Swaps on an 80-residue minibinder for a DUF192 domain protein

The surface to be covered mixes exposed backbone with greasy side chains. The target here is a DUF192 domain-containing protein from Pseudomonadota, and the binder lies across several of its loops, the edge of a short helix and a few strand residues. Every structure and every effect on binding below is a computational call, based on how a structure prediction model judged the interface; nothing was measured in a laboratory.

Target sequence: MLAAAGMAAVAGAQIAPIEDLTRFPRAVVEIETRDRVHRFDVRIADTPARQAQGLMFVRDLPADEGMLFVHEKPRPVSMWMKNTYIELDMLFAGADGRIVHIAERARPHSLDTIGTDVPVAAVLEIRGGEVERRGIRVGDRLEWRRVE

Starting design: GGQKLKPAEFFGYVLKQWSKKDKIPLKVFLIIAEEPGYLAEMFEELTPENREEIKKLVEEDEEFREAYEELVEKYKEELQ

The two are predicted to dock like this:
Amino acid sequence: MLAAAGMAAVAGAQIAPIEDLTRFPRAVVEIETRDRVHRFDVRIADTPARQAQGLMFVRDLPADEGMLFVHEKPRPVSMWMKNTYIELDMLFAGADGRIVHIAERARPHSLDTIGTDVPVAAVLEIRGGEVERRGIRVGDRLEWRRVE
Amino acid sequence: GGQKLKPAEFFGYVLKQWSKKDKIPLKVFLIIAEEPGYLAEMFEELTPENREEIKKLVEEDEEFREAYEELVEKYKEELQ
């Protein structure tokens, strides 16, 4: 559950998020490492507007939750930390579900472009530090399924 | 974070949504436009199809027209 979704309604103080995060579709992500499977409950950014918004304005993200950015056709994906208050780990997965690139502890508010030139089918954003804590590595398999 | 989209491509998507009555607030571009040059890149790279759709929406939808005029005014301010 994304606790900071309540900031979506603060229209008068600052520019509000594009869409209430509770309206994003839900999914379960499983990442298989050598030792175990790690499960995350995520929201899906499946449209350009949701992808642009991502986790902007979120002030708290549980360690087992995140945002999954998905593309029907694999493509290079550029991410940034604009309007992002919390540190995030970003995991880039190819069409075969293998993680091809990881950016750990992306810096809040940074406008630096984060990405890879290798086409990806999905990007997972989770709380910064979880990749290290869980021992997730490039090459690990990431799978996901929608939840109604 | 968020995905860093090409400005004109994202605006073209938003125009298509407005034509389908999914009125994504144009102020989203003010949120993203805090990066210098964003609105300039957006307006300079609009396709002829984008421009025709803008013309139709400005004529047909007062809410769109008002929001669009605010974006244009912000862009003009950045040129000064």

The starting binder reaches this surface in three ways. Its N-terminal loop, G1 to K4, runs along the target and pairs backbone to backbone with L55, W80, Q51 and S78. Its first helix sets F10 and Y13 against the target's P48 region, while E9 forms a salt bridge with the target's R75. Its second helix brings V28 and I31 to the target's I18 and I15. In what follows, each trial changes the baseline, meaning the best design so far, and arrows always mark swaps in the binder.

1. What happens when Q3, in the N-terminal loop, becomes phenylalanine (Q3->F)?
Result: The swap is predicted to leave binding about the same, so the baseline stays. Q3 pairs with the backbone of the target's Q51, hydrogen-bonds to H71, and touches V77 and M79. F3 keeps the pairing and adds contact with F69, but the H71 hydrogen bond goes, as does the E9 salt bridge to R75. Greasy contact gained may simply offset polar contact lost.

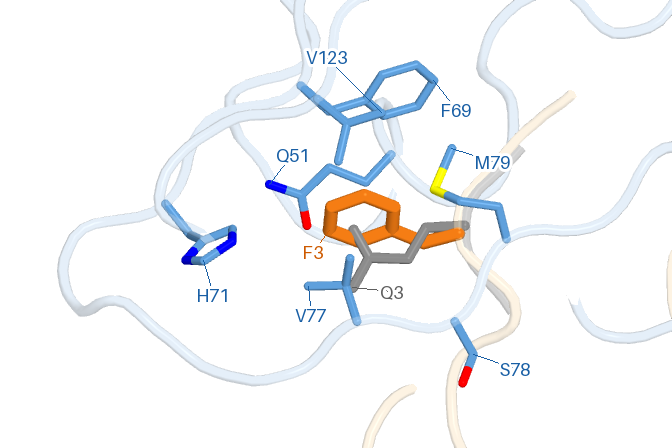
Close-up of Q3->F, with the old side chain gray, the new one orange and target residues including Q51, F69, H71, V77 and M79 blue. Only one of the repeated predictions is pictured each time, with dashes for its possible hydrogen bonds; only those that persist from model to model count as bonds in the text.

2. Does Y13, on the first helix, need its hydroxyl (Y13->F)?
Result: Losing it is predicted to weaken binding, and the baseline stays. Both Y13 and F13 rest against the target's P48, so the listed contacts do not explain the drop. The only chemical difference is the polar hydroxyl, which may matter at this partly exposed edge.

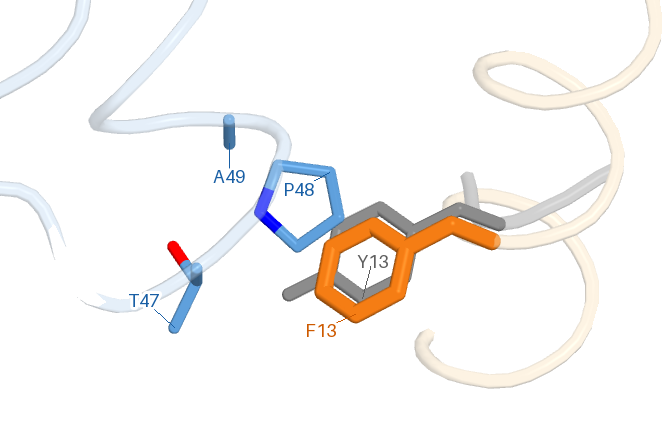
Close-up of Y13->F beside the target's T47, P48 and A49.

3. Can the first residue, G1, carry a large aromatic side chain (G1->F)?
Result: This swap is predicted to weaken binding greatly, and the baseline stays. G1 works through its backbone alone, bonding to the target's L55, T84 and E125. With F1, the model cannot place the residue reliably, so no contacts can be read from it. A likely reason is bulk, where glycine has no side chain at all.

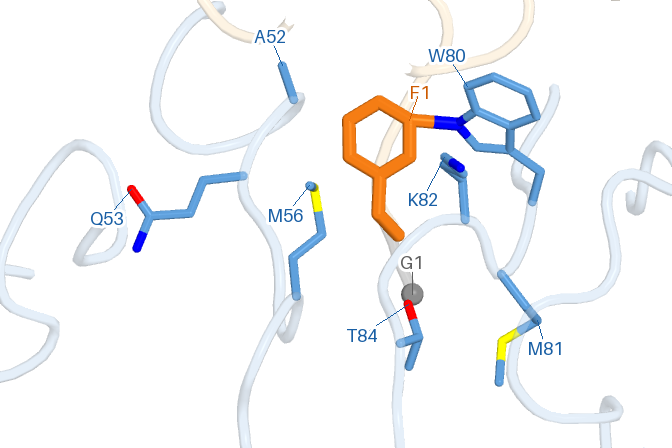
Close-up of G1->F near the target's W80, M81, K82 and T84.

4. What do four swaps on and just after the second helix do together (K27->R + L30->V + I31->Y + E35->I)?
Result: Binding is predicted to stay about the same, so none is carried forward. Y31 keeps I31's contact with the target's I15 and adds hydrogen bonds involving the backbone of A16 and K82. I35 still meets W80, as E35 did; R27 only grazes Q14, and V30 touches nothing steadily. The extra bonds bring no predicted gain, and the individual effects cannot be separated.

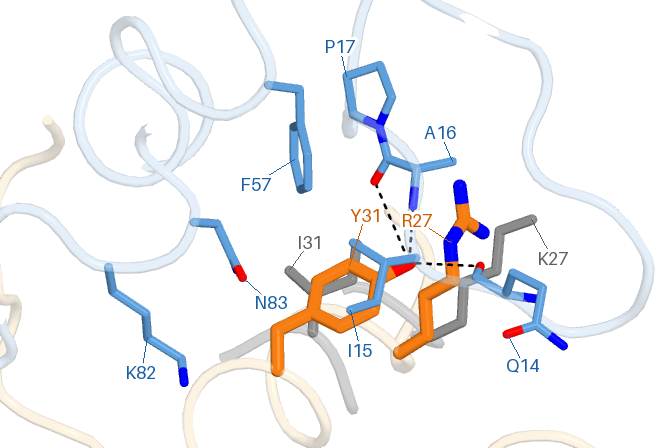
Close-up of I31->Y and K27->R near the target's Q14, I15, A16 and K82.

5. What if I31, on the second helix, becomes its isomer leucine (I31->L)?
Result: This one is predicted to strengthen binding, and L31 joins the baseline. I31 sat against the target's I15; L31 instead reaches I18, A52, Q53 and F57. The backbones of L30 and A33 also gain hydrogen bonds to K82, and E34 replaces E35 against W80. The likely reason is that leucine's differently branched side chain meets more of this greasy pocket.

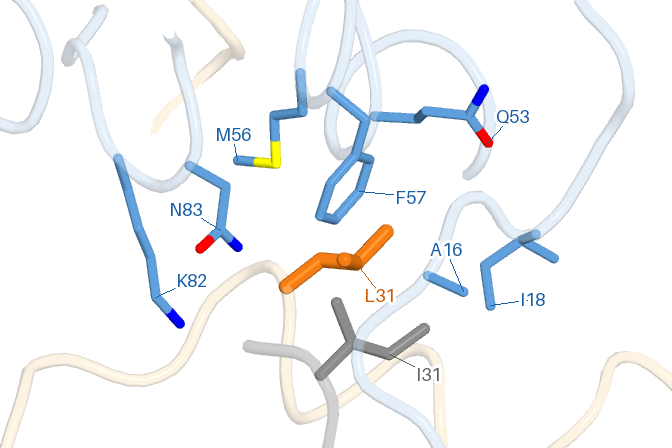
Close-up of I31->L, the old binder laid onto the new pose, with the target's I18, Q53, F57 and K82.

6. Would a larger, aromatic neighbour help, with L30 becoming phenylalanine (L30->F)?
Result: The swap is predicted to weaken binding; the baseline stays. L30 rests on the target's I15, whereas F30 only brushes it, and the binder's pose shifts. L31 loses Q53, A33 loses its backbone bond to K82, and E34 leaves W80. Phenylalanine's bulk is a plausible cause.

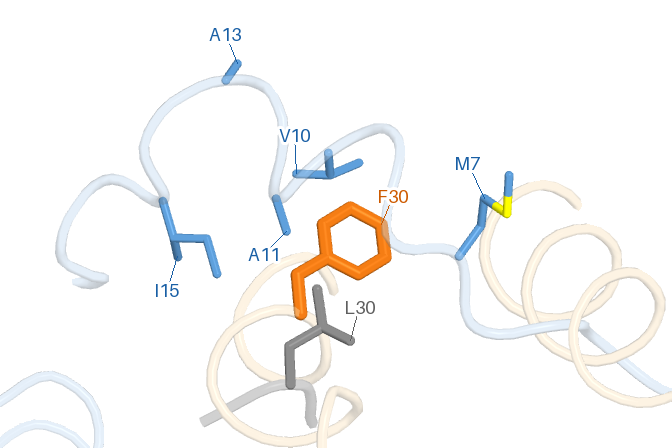
Close-up of L30->F near the target's M7, V10, A11, A13 and I15.

7. Is a side chain of the same size any easier to fit at position 30 (L30->I)?
Result: No, it too is predicted to weaken binding, and the baseline stays. I30 has no steady contact with the target, so L30's hold on I15 is gone. L31 trades I18 and Q53 for P17, and the E9 salt bridge to R75 disappears. Since size and greasiness are unchanged, the branching of the side chain is the likelier culprit.

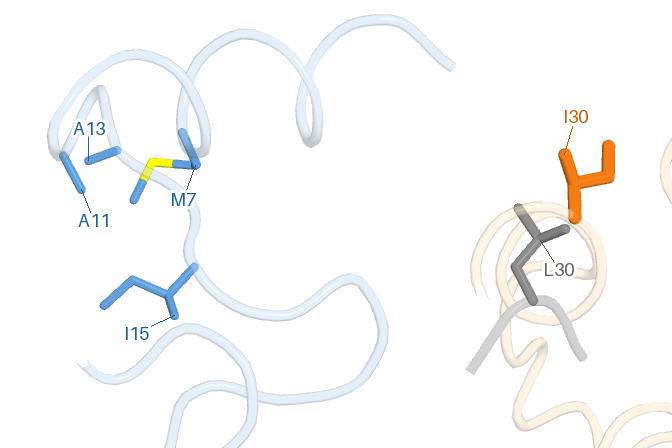
Close-up of L30->I near the target's M7, A11, A13 and I15.

8. Can four larger or greasier side chains widen the contact (G2->I + A33->M + E34->W + K74->F)?
Result: Together they are predicted to weaken binding greatly, and the baseline stays. I2 keeps G2's backbone pairing with the target's W80 and adds contacts with A52, Q53, G54 and M56. F74 reaches A3, but W34 gives up its packing on W80, L5 loses A52 and V28 loses I18. More contact at one end evidently does not rescue the whole, and no single swap can be blamed.

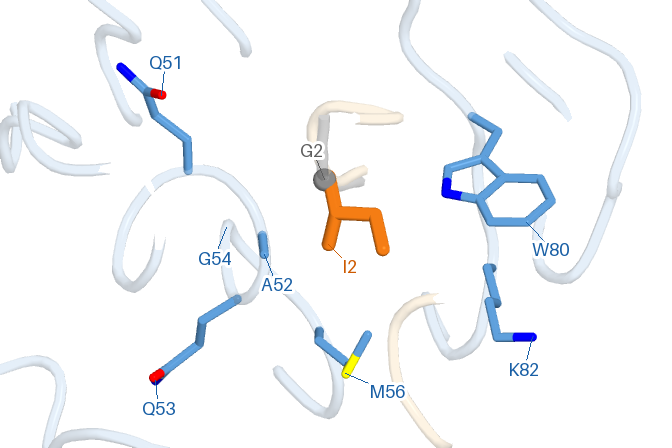
Close-up of G2->I among the target's Q51, A52, Q53, G54, M56, W80 and K82.

9. Could K27, on the second helix, be traded for a broad aromatic (K27->W)?
Result: This is predicted to weaken binding, so the baseline stays. K27 lies along the target's I18; W27 moves to A16 instead. Nearby, L31 drops Q53, and the backbone bond to K82 passes from L30 to I32. Swapping a flexible charged chain for a bulky, rigid one may disturb its neighbours.

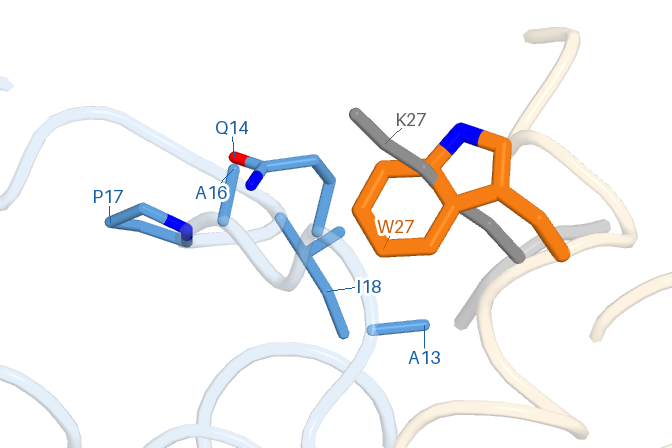
Close-up of K27->W near the target's A13, Q14, A16, P17 and I18.

10. If G1 faces the acidic E125, does a positive charge pay off there (G1->R)?
Result: The swap is predicted to weaken binding greatly, despite looking attractive, and the baseline stays. R1 forms a salt bridge with the target's E125 and touches M79, W80, M81, T84, L88 and M90. Meanwhile, the second helix loses its backbone bonds to K82 and L31's contact with Q53. As with phenylalanine here, bulk in place of glycine is the simplest suspect.

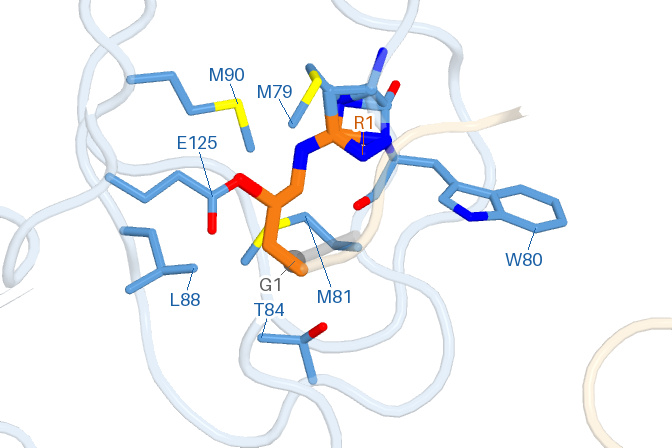
Close-up of G1->R among the target's M79, W80, M81, T84, L88, M90 and E125.

11. Can Y13 be replaced by a greasy side chain without a ring (Y13->L)?
Result: Binding is predicted to weaken, and the baseline stays. L13 keeps both of Y13's neighbours, the target's P48 and A49, but the pose shifts: F10 leaves those same two residues and V28 leaves I18. Leucine, like phenylalanine, lacks tyrosine's polar hydroxyl, which may be the shared weakness.

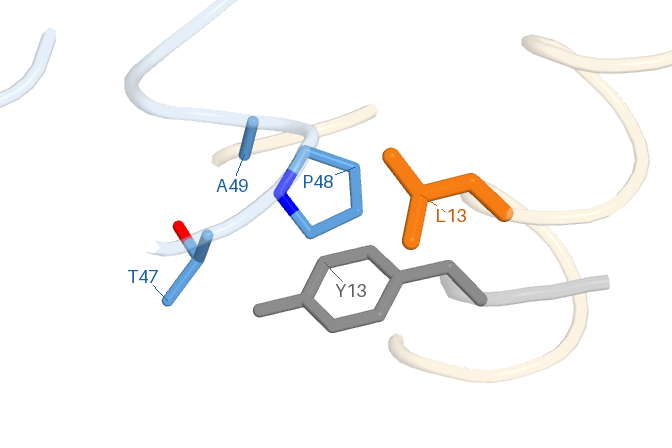
Close-up of Y13->L beside the target's T47, P48 and A49.

12. How do four scattered swaps, two of them removing charge, behave together (E9->D + E34->I + Y38->R + K74->V)?
Result: They are predicted to leave binding about the same, and the baseline stays. D9 preserves the salt bridge with the target's R75. I34 only skims W80 and K82, and R38 loses Y38's contact with M7. The pose shifts so that F29 takes over P48 and A49 from F10, a trade that may balance out.

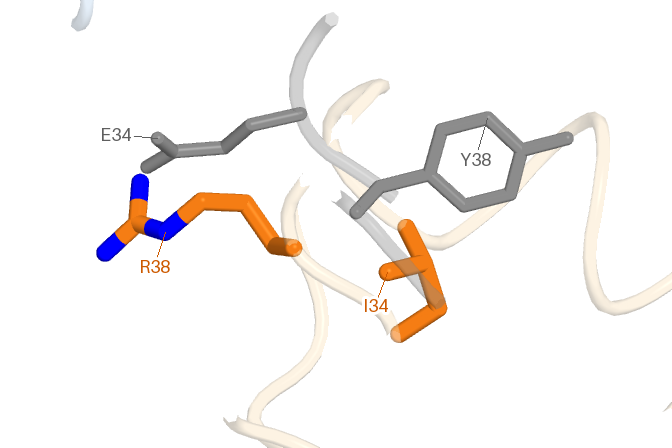
Close-up of E34->I and Y38->R, the old binder laid onto the new pose, with no target residue near enough to be drawn.

13. How much does L5, at the end of the N-terminal loop, depend on its length (L5->V)?
Result: Shortening it is predicted to leave binding about the same, so the baseline stays. L5 touches the target's P48 and A52, while V5 reaches neither steadily, and the E9 salt bridge to R75 is lost as well. Valine's smaller size explains the missing contact, but the contacts do not show why the loss costs so little.

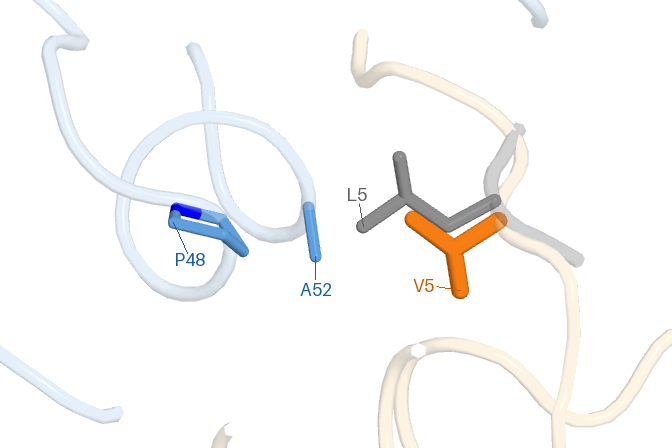
Close-up of L5->V near the target's P48 and A52.

14. What if Q3 takes a branched greasy side chain instead of an aromatic one (Q3->I)?
Result: The swap is predicted to strengthen binding, and I3 joins the baseline. It keeps the backbone pairing with the target's Q51 and the contacts with V77 and M79, gains F69, and gives up the hydrogen bond to H71. On the second helix, P25 now meets A49 and I32 meets W80. A compact greasy side chain appears to suit these greasy neighbours; F3 touched them too without a gain, so greasiness alone is not enough.

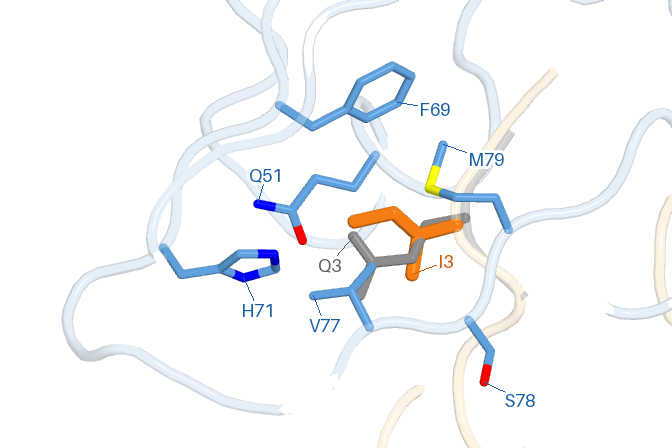
Close-up of Q3->I among the target's Q51, F69, H71, V77, S78 and M79.

15. Can the loop and both helices absorb four changes at once (G2->W + Y13->I + V28->N + I32->M)?
Result: Binding is predicted to weaken greatly, and the baseline stays. W2 gains the target's A52, M56 and K82, and I13 holds P48 and adds A49. N28, however, gives up I18, A52 and Q53 for M56 alone, while M32 exchanges M56 and W80 for K82. The pose shifts too. Putting a polar side chain at 28 is one plausible cost, but the swaps cannot be untangled.

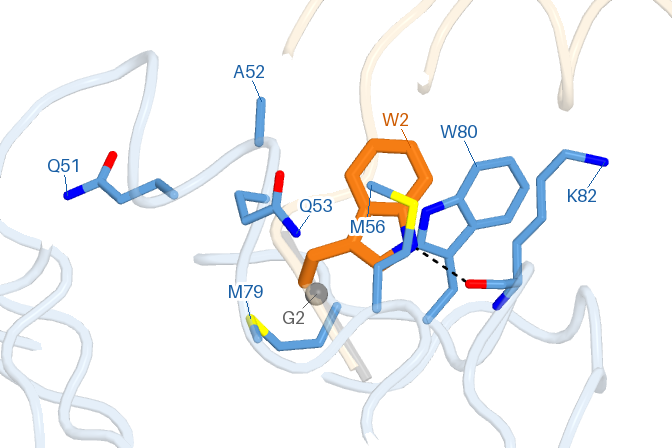
Close-up of G2->W among the target's Q51, A52, Q53, M56, M79, W80 and K82.

16. What do four mostly conservative swaps do as a set (K4->R + K21->G + L31->V + E70->Q)?
Result: The set is predicted to strengthen binding, and all four join the baseline. R4 keeps the backbone pairing with the target's S78 and the contact with W80, though K4's hydrogen bond to T113 goes. V31 holds F57 and regains I18. G21 touches nothing, and Q70 merely grazes M7. The contacts do not reveal which swap brings the gain.

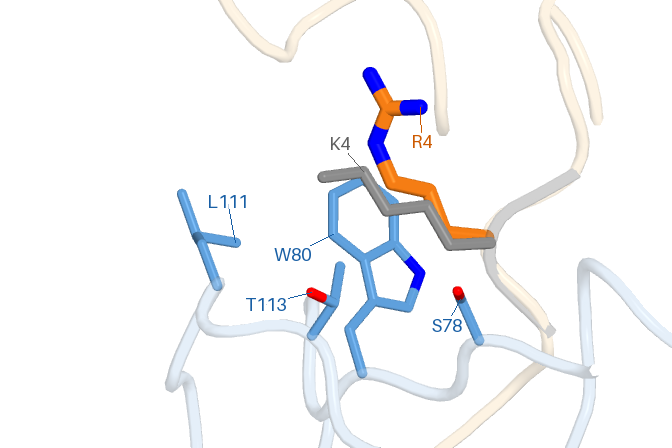
Close-up of K4->R near the target's S78, W80, L111 and T113.

17. Do small trims to the loop, with two changes on the helices, improve matters (G2->S + I3->V + Y13->F + K23->I)?
Result: Together they are predicted to weaken binding, and the baseline stays. S2 adds hydrogen bonds to the target's A52 and W80, V3 keeps every contact of I3, F13 still meets P48, and I23 touches nothing. Y13->F was also unfavorable alone, so it may contribute, but the set does not prove it.

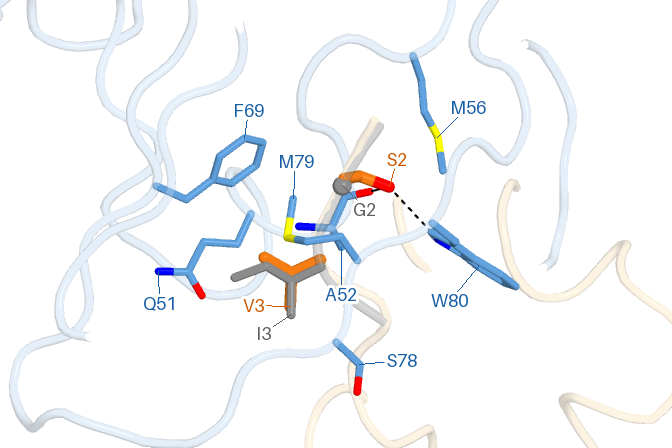
Close-up of I3->V and G2->S among the target's Q51, A52, M56, F69, S78, M79 and W80.

18. Is a minimal side chain at position 2 tolerated alongside three helix changes (G2->A + V31->L + I32->F + E34->D)?
Result: The set is predicted to leave binding about the same, so the baseline stays. A2 keeps the backbone pairing with the target's W80 and touches A52 and M56. F32 adds A52 to I32's contacts, L31 loses I18, and D34 touches nothing. The added contacts bring no predicted benefit, and opposing effects could be hidden.

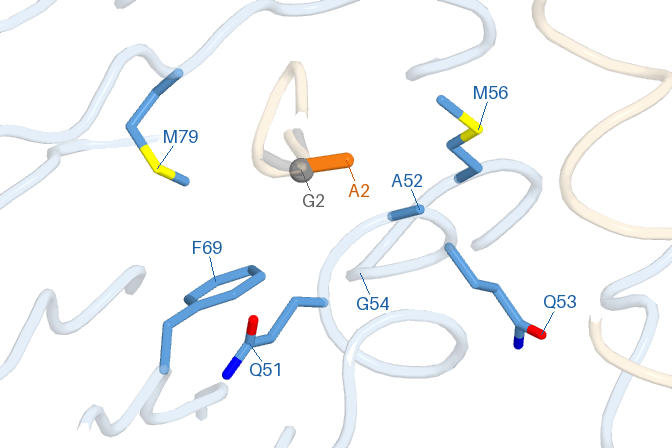
Close-up of G2->A among the target's Q51, A52, Q53, G54, M56, F69 and M79.

19. Does I32 need its full length against the tryptophan (I32->V)?
Result: Trimming it is predicted to leave binding about the same, and the baseline stays. I32 touches the target's M56 and W80; V32, being shorter, keeps only W80. That remaining greasy contact may be enough.

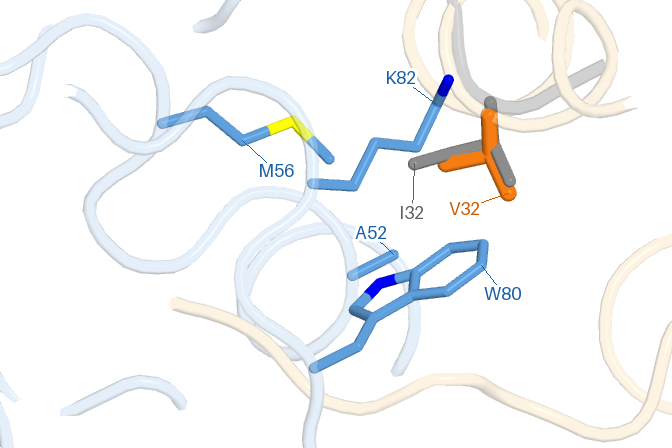
Close-up of I32->V near the target's A52, M56, W80 and K82.

The best design overall is therefore the baseline left by trial 16. It differs from the start by Q3->I, K4->R, K21->G, L31->V and E70->Q, and is predicted to bind far more strongly than the start.

Final design: GGIRLKPAEFFGYVLKQWSKGDKIPLKVFLVIAEEPGYLAEMFEELTPENREEIKKLVEEDEEFREAYEQLVEKYKEELQ

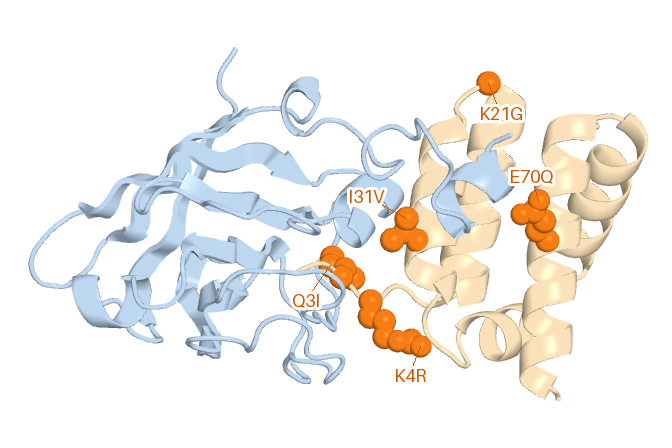
The whole final complex, with the target pale blue, the binder pale orange and the side chains that differ from the start shown as orange spheres.

What does this target want from a binder? The predictions favor an N-terminal loop that pairs with its exposed backbone at L55, W80, Q51 and S78. Position 1 should stay glycine: both large replacements are predicted to be very costly, even the arginine that finds a salt bridge. Position 2 is less certain, because it changed only in company, but the sets with a large side chain there fared very badly, while the one with alanine held level. At position 3, isoleucine is favored against F69, V77 and M79; phenylalanine gives no gain. Arginine at 4 is acceptable within a favorable set, its own effect unknown.

On the first helix, keep tyrosine at 13 beside P48, since both single replacements lacking the hydroxyl are predicted to weaken binding. An acid at 9 can pair with R75, though that salt bridge has come and gone without a clear effect on the outcome. Position 5 tolerates valine.

On the second helix, position 31 wants a greasy side chain facing I18 and F57. Leucine improves on isoleucine, and valine belongs to a later favorable set. Leucine is the safer choice at 30, and a bulky aromatic at 27 is best avoided. Position 32 accepts isoleucine or valine against W80.

Above all, avoid judging a swap by added contacts alone: several that touched more of the target were still predicted to bind worse.